A histidine on an exposed strand marks the middle of the binding site on this target, a DUF2642 domain-containing protein from Brevibacillus. The binder is a 94-residue minibinder. Every structure and change in binding described here is a computational prediction, and none has been measured.

Target sequence: MASISPNSHIPLPGTPLYQLLSQGIGSAIEVRTIGGEIKGKLTGVTTGVISLQTEDASILHIVFQTVISFSFVK

Starting binder: GVKIYEEKNLIIIDVEIKGRRIKKQKLIFAARDNESWKEELIKAAEAVEKVLGKKVKDLLKKEIKKYKNLKDFKDFIIKEGAELIEEAIKKELQ

The two are predicted to dock like this:
């Protein structure tokens, strides 16, 4: 699956970006941020924030403005 | 508790919320160091309400507005922010 580059768009309810992310809840996701790549299972999407469950069972909330691109894996 | 640190230009707010057995939560909170850094951080703080509550959002917006550059804000929040945010979370839970 190709990487998605939101280009400053944020996942607002009712937008295609929000719908795409919402449909991916439960899927493994790779998120490239301004500080590097983060991997986990997508567990939630809210206005401007995505949430991942990481390997240490922590919930990681990523403010979407830090996101350069993301892709669902597997 | 609350721990705040920087990793590769990201501010990480590491929160473990007591109560029912809930998972540790980490919030990645950053902006690019450009002319719009303050506006970007204020928009990011608006999103924090859904994760850490209104009082944390209000605290972050207030503190962001005090600083002229991103570096000074980062230095402040890493050094002093943990106690402030923990206090705000506790007030939210009352």
């Amino acid at each position: 699956m190709a990487s998605i580059s939101p280009n400053s768009h944020i996942p607002l309810p009712g937008t295609p970006l929000y719908q795409l992310l919402s449909q991916g809840i439960g899927s493994a996701i790779e998120v490239r941020t301004i500080g590097g790549e983060i991997k986990g299972k997508l567990t939630g999407v809210t206005t401007g924030v995505i949430s991942l469950q990481t390997e240490d069972a922590s919930i990681l909330h990523i403010v979407f403005q830090t996101v350069i691109s993301f892709s669902f894996v597997k | 508790g609350v721990k705040i640190y920087e990793e590769k230009n990201l501010i990480i707010i590491d929160v473990e919320i007591k109560g029912r057995r809930i998972k540790k939560q980490k919030l990645i909170f950053a902006a690019r160091d450009n002319e719009s850094w303050k506006e970007e951080l204020i928009k990011a703080a608006e999103a924090v309400e859904k994760v850490l509550g209104k009082k944390v959002k209000d605290l972050l917006k207030k503190e962001i507005k005090k600083y002229k550059n991103l570096k000074d804000f980062k230095d402040f929040i890493i050094k002093e922010g943990a106690e402030l945010i923990e206090e705000a979370i506790k007030k939210e839970l009352q």

That histidine is H61. The binder's third strand runs alongside it, with K24, K26 and I28 making backbone hydrogen bonds to target I59, H61 and V63. Binder L10 and A30 meet the target loop around I34, while A47 and V51, on the binder's first helix, face target G48 and V49. Each variant is made from the best design so far, called the parent.

A30->K changes a third-strand alanine that rests against target I34. Predicted binding versus the parent is weaker. The lysine cannot be placed reliably, but a long, charged side chain is plausibly a poor match for this nonpolar contact.

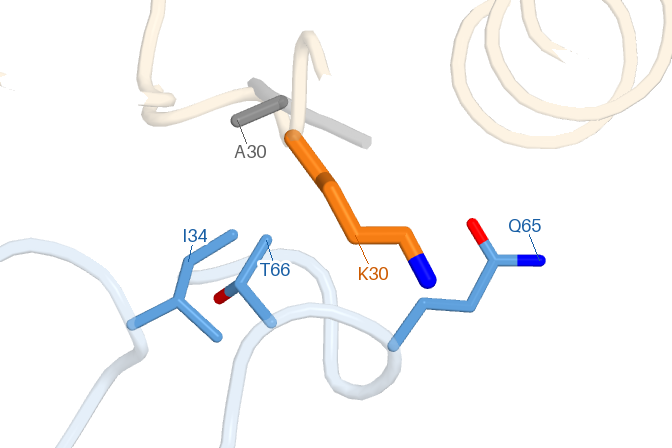
A30->K near target I34, Q65 and T66, with the old side chain gray, the new one orange and target residues blue. The close-ups each come from a single predicted structure, whose polar contacts are dashed; the discussion ignores those that don't recur across predictions.

V51->F replaces the helix valine that touches target V49 and H61. With this edit, the binder is predicted to bind about as well as before, and the parent stays. The ring's position is uncertain, though extra nonpolar bulk appears to be tolerated without benefit.

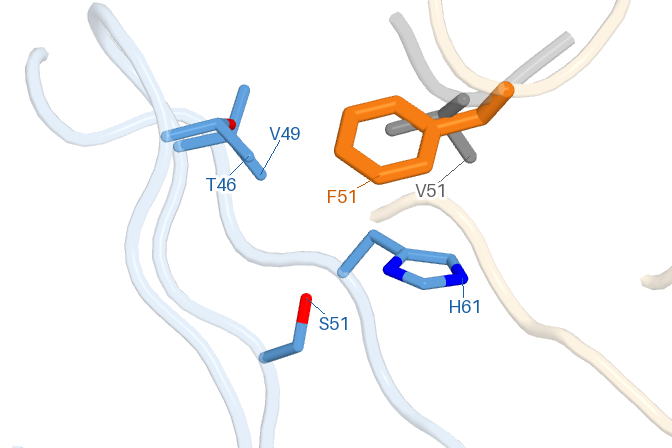
V51->F with target T46, V49, S51 and H61.

V51->R puts arginine in place of the same valine beside target V49 and H61. Predicted affinity is compromised. No dependable structure emerges. Since phenylalanine is tolerated, the charge is a likelier cause than size alone.

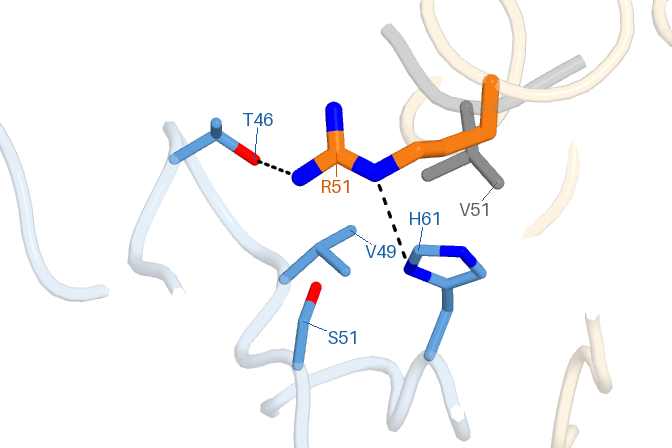
V51->R with target T46, V49, S51 and H61.

L27->Q alters the third-strand leucine lying across target H61 and V63. Introduced into the binder, it lowers the computed affinity. The bound arrangement is unclear, but a polar amide probably covers the valine and the histidine ring less well than leucine does.

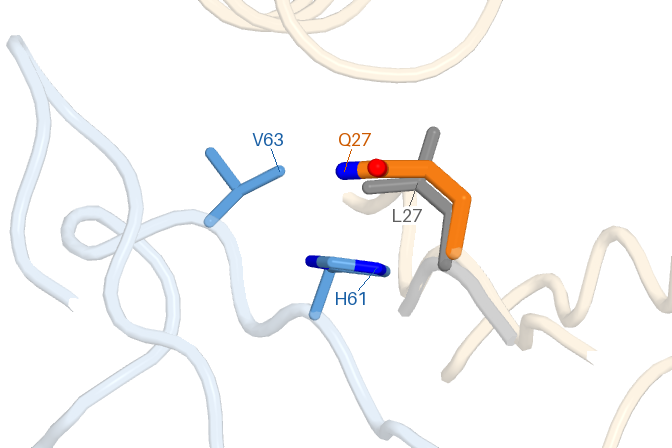
L27->Q with target H61 and V63.

K23->N and A47->L come together, changing a loop lysine that touches target I59 and a helix alanine that touches target G48. Against the parent, modelled binding is equivalent, and neither is kept. N23 has no lasting target contact, L47 reaches target T47 as well as G48, and binder K24 settles against target S58. The gains and the loss may cancel, or each may matter little.

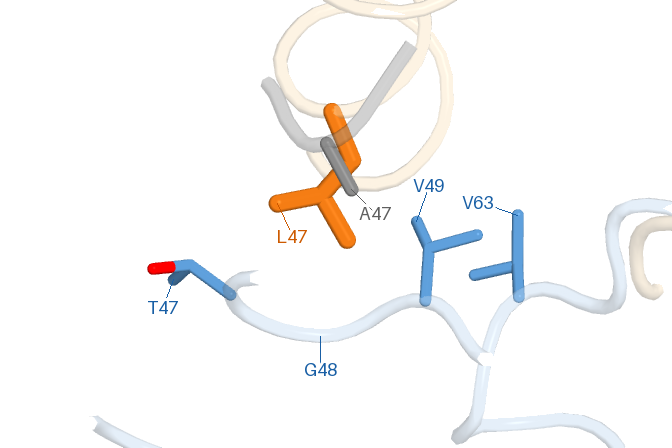
A47->L with target T47, G48, V49 and V63.

L10->S and R32->N are also paired. L10, on the second strand, sits against target I34, G35 and T66, while the loop residue R32 only grazes I34. The binder ends up binding worse in the prediction. Its new contacts are unresolved. Losing leucine's cover over the target loop is a reasonable explanation, but the two effects cannot be separated.

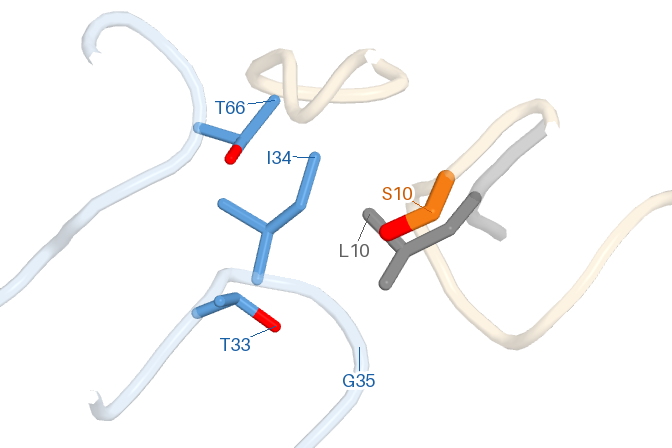
L10->S, overlaid on the parent's pose, with target T33, I34, G35 and T66.

L27->H returns to the leucine over target H61 and V63. Expected affinity is compromised. The histidine has no trustworthy placement, but with glutamine it suggests that polar side chains, flexible or aromatic, suit this patch poorly.

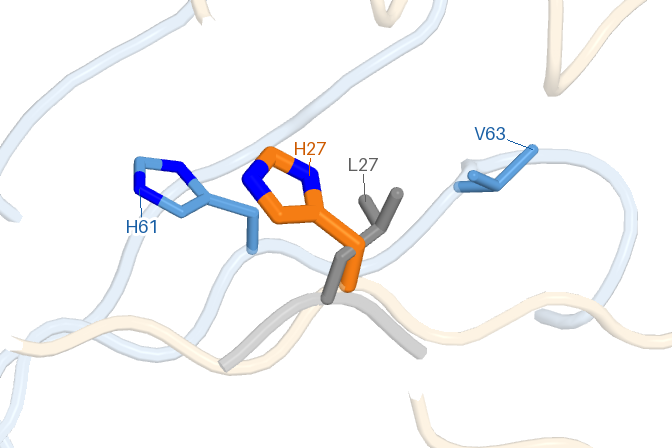
L27->H, overlaid on the parent's pose, with target H61 and V63.

Q25->E changes a third-strand glutamine that leans on target H61 and hydrogen-bonds to it. The edit gives an improved predicted affinity, and this variant becomes the parent. E25 keeps both interactions, while binder A30 gains contact with target T66 and binder R32 closes onto target I34. A carboxylate may be a better acceptor for the histidine, although the shifts elsewhere could matter as much.

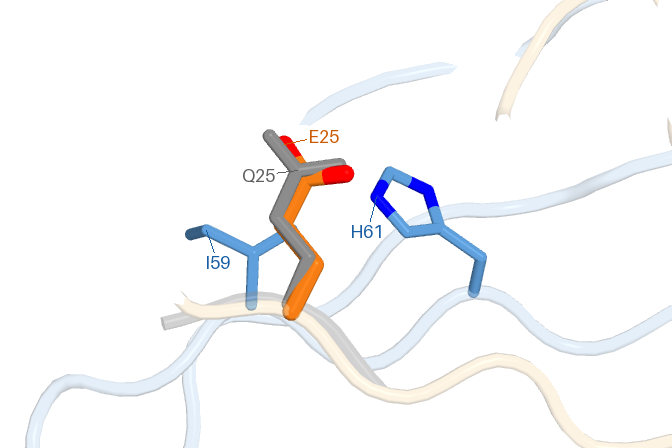
Q25->E with target I59 and H61.

N9->Y and V51->L alter a loop asparagine that brushes target I34 and the helix valine against target V49 and H61. Relative to the parent, computed binding is far weaker. The complex is too uncertain to show why. Because position 51 accepts phenylalanine, suspicion falls more on the bulky tyrosine, but neither edit is tested alone.

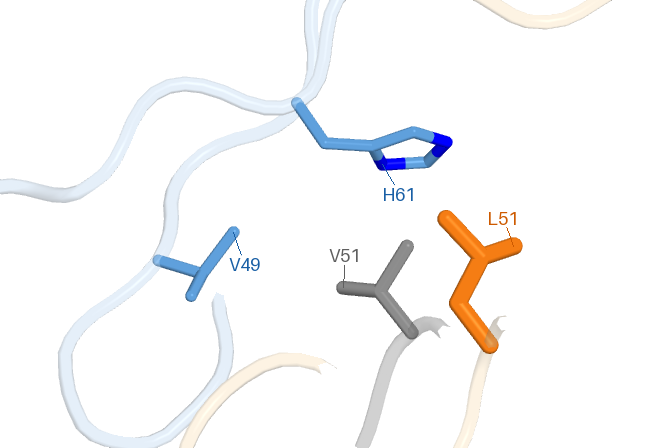
V51->L with target V49 and H61.

L10->A shortens the leucine against target I34, G35 and T66, and the accompanying K24->H replaces a third-strand lysine in light contact with target D56, S58 and I59. With both, the binder is expected to bind worse. No clear pose is available. Both variants that shrink L10 lose ground, which suggests its bulk matters, though each carries a second edit.

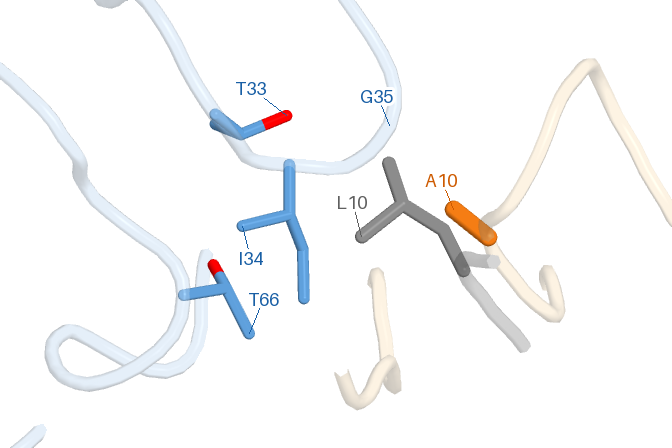
L10->A with target T33, I34, G35 and T66.

R32->M replaces the loop arginine that now lies against target I34. Modelled affinity is compromised. Where the methionine sits is unknown. It offers a long nonpolar chain, so the result hints that arginine's charged, hydrogen-bonding tip contributes too.

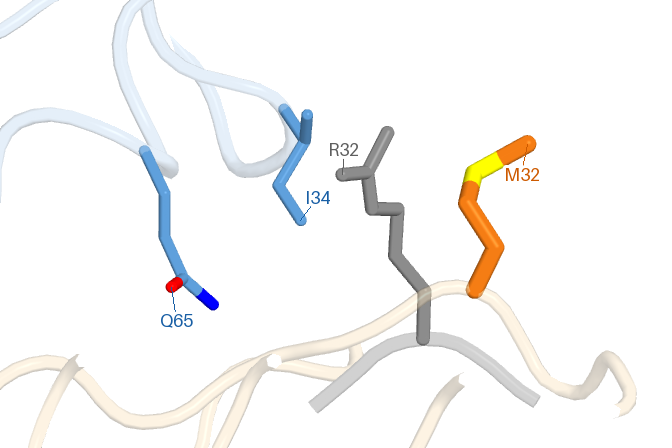
R32->M, overlaid on the parent's pose, with target I34 and Q65.

A30->P changes the third-strand alanine, which touches target T66 in this parent. Once introduced, it improves predicted affinity and is carried forward. P30 keeps the T66 contact. Binder N9 now rests on target I34 and hydrogen-bonds to its backbone, and binder K26 forms a salt bridge with target D56. Unlike lysine, proline is compact and restricts the backbone, which may hold this end of the strand in a favorable shape.

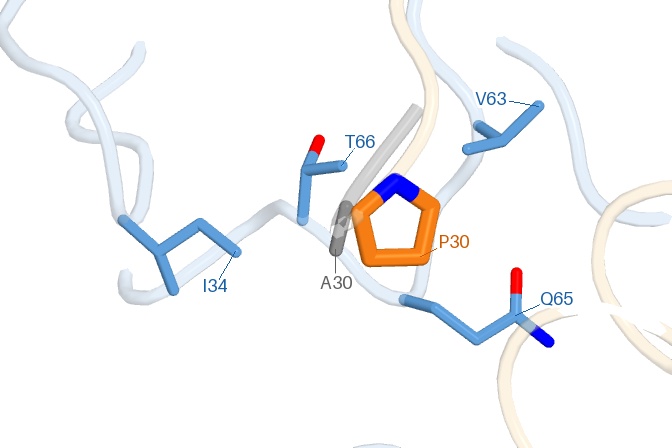
A30->P with target I34, V63, Q65 and T66.

E25->Q restores glutamine where glutamate touches target I59 and H61 and hydrogen-bonds to the latter. Predicted binding is equivalent to the parent's, so E25 stays. Q25 retains the bond and packing with H61 but not the I59 contact. The earlier advantage of glutamate seems to depend on the surrounding design, and with P30 present the charge appears dispensable.

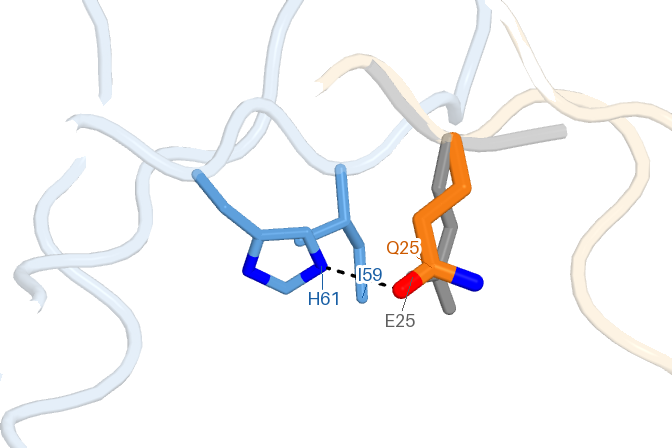
E25->Q with target I59 and H61.

E40->N and A47->S both fall on the first helix, where E40 contacts target Q65 and A47 contacts target G48. The binder ends up with far better predicted binding, and both edits enter the parent. N40 only skims Q65, and S47 remains against G48. Binder K26 loses its salt bridge to target D56, R32 loses a hydrogen bond to the backbone of target Q65, and A44 leaves target V63. These contacts do not explain the gain, and neither edit can be credited alone.

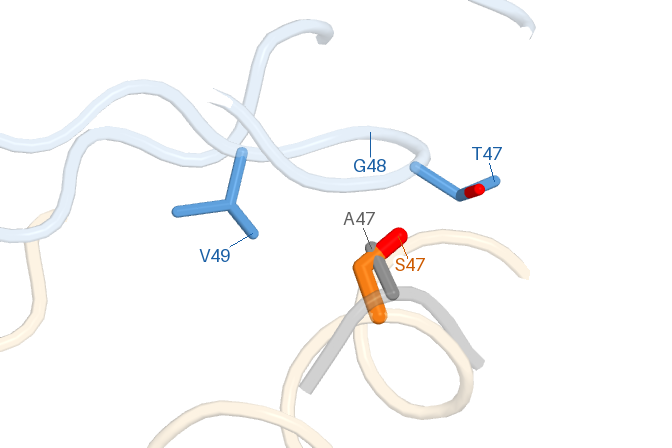
A47->S with target T47, G48 and V49.

R32->E reverses the charge of the loop residue resting on target I34. Computed affinity is severely compromised. E32 still touches I34, and binder A44 regains target V63, so lost packing is an unlikely cause. Together with the methionine result, this points to a preference for arginine's positive charge or its hydrogen-bond donors.

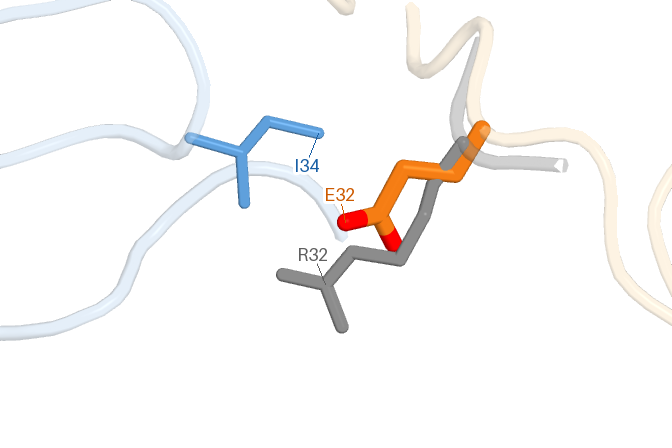
R32->E with target I34.

E7->Q neutralizes a first-strand glutamate that has no persistent contact with the target. The edit gives a greatly reduced predicted affinity. Q7 likewise stays off the target, while binder P30 loses contact with target V63 and binder A44 gains it. The contacts offer no clear reason, though E7 might support the binder's own fold or charge balance.

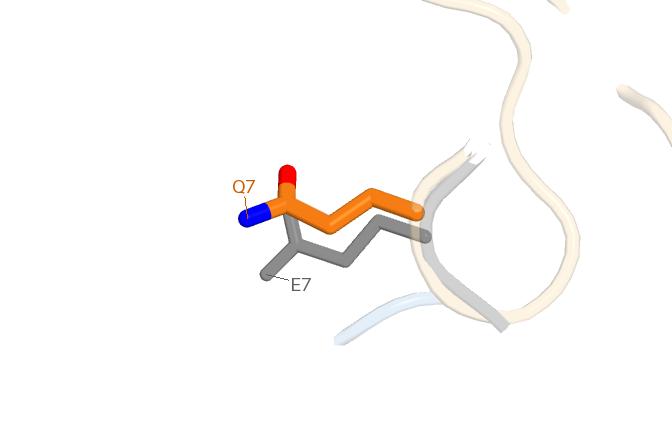
E7->Q, with no target residue close enough to be drawn.

S47->D replaces the helix serine against target G48. Compared with the parent, modelled binding is weaker, and serine stays. D47 still meets G48, binder P30 gains contact with target Q65, and binder N40 makes a backbone hydrogen bond to Q65. The cost of partly burying a carboxylate against an uncharged loop may outweigh these additions.

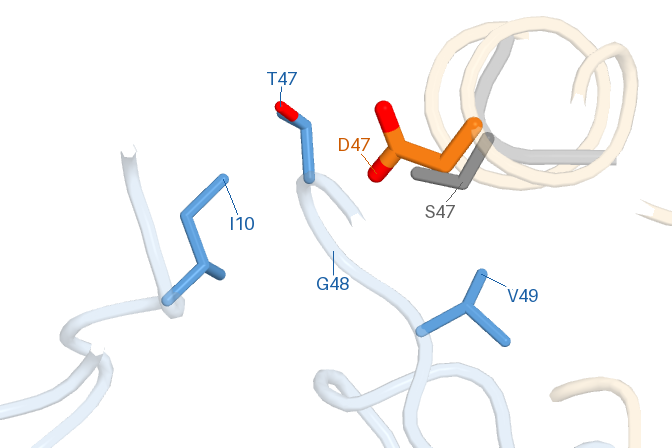
S47->D with target I10, T47, G48 and V49.

The best design overall carries Q25->E, A30->P, E40->N and A47->S. It is predicted to bind far better than the starting binder, and its interface is modelled with confidence.

Final binder: GVKIYEEKNLIIIDVEIKGRRIKKEKLIFPARDNESWKENLIKAAESVEKVLGKKVKDLLKKEIKKYKNLKDFKDFIIKEGAELIEEAIKKELQ

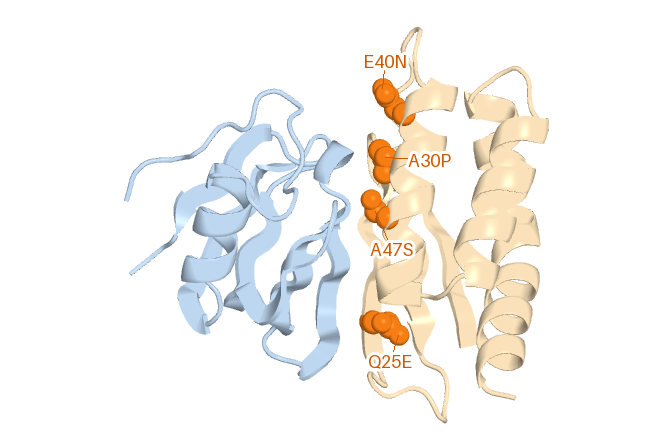
The whole final complex, with the target pale blue, the binder pale orange and side chains that differ from the start as orange spheres.

The predictions favor a binder that pairs a strand with target I59, H61 and V63 through the backbone of positions 24, 26 and 28. Along that strand, they favor glutamate or glutamine at 25 to hydrogen-bond with target H61, nonpolar leucine at 27 over H61 and V63, and compact proline at 30 against V63 and T66. Around target I34, the preferred binder residues are arginine at 32 and, on the evidence of paired edits only, leucine at 10 and asparagine at 9. On the helix, asparagine at 40 and serine at 47 are favored as a pair, with valine at 51, where phenylalanine adds nothing.

The changes to avoid in the binder are polar replacements at 27, lysine at 30, methionine or especially glutamate at 32, aspartate at 47 and arginine at 51. The predictions also favor keeping binder E7, even though it makes no steady contact with the target.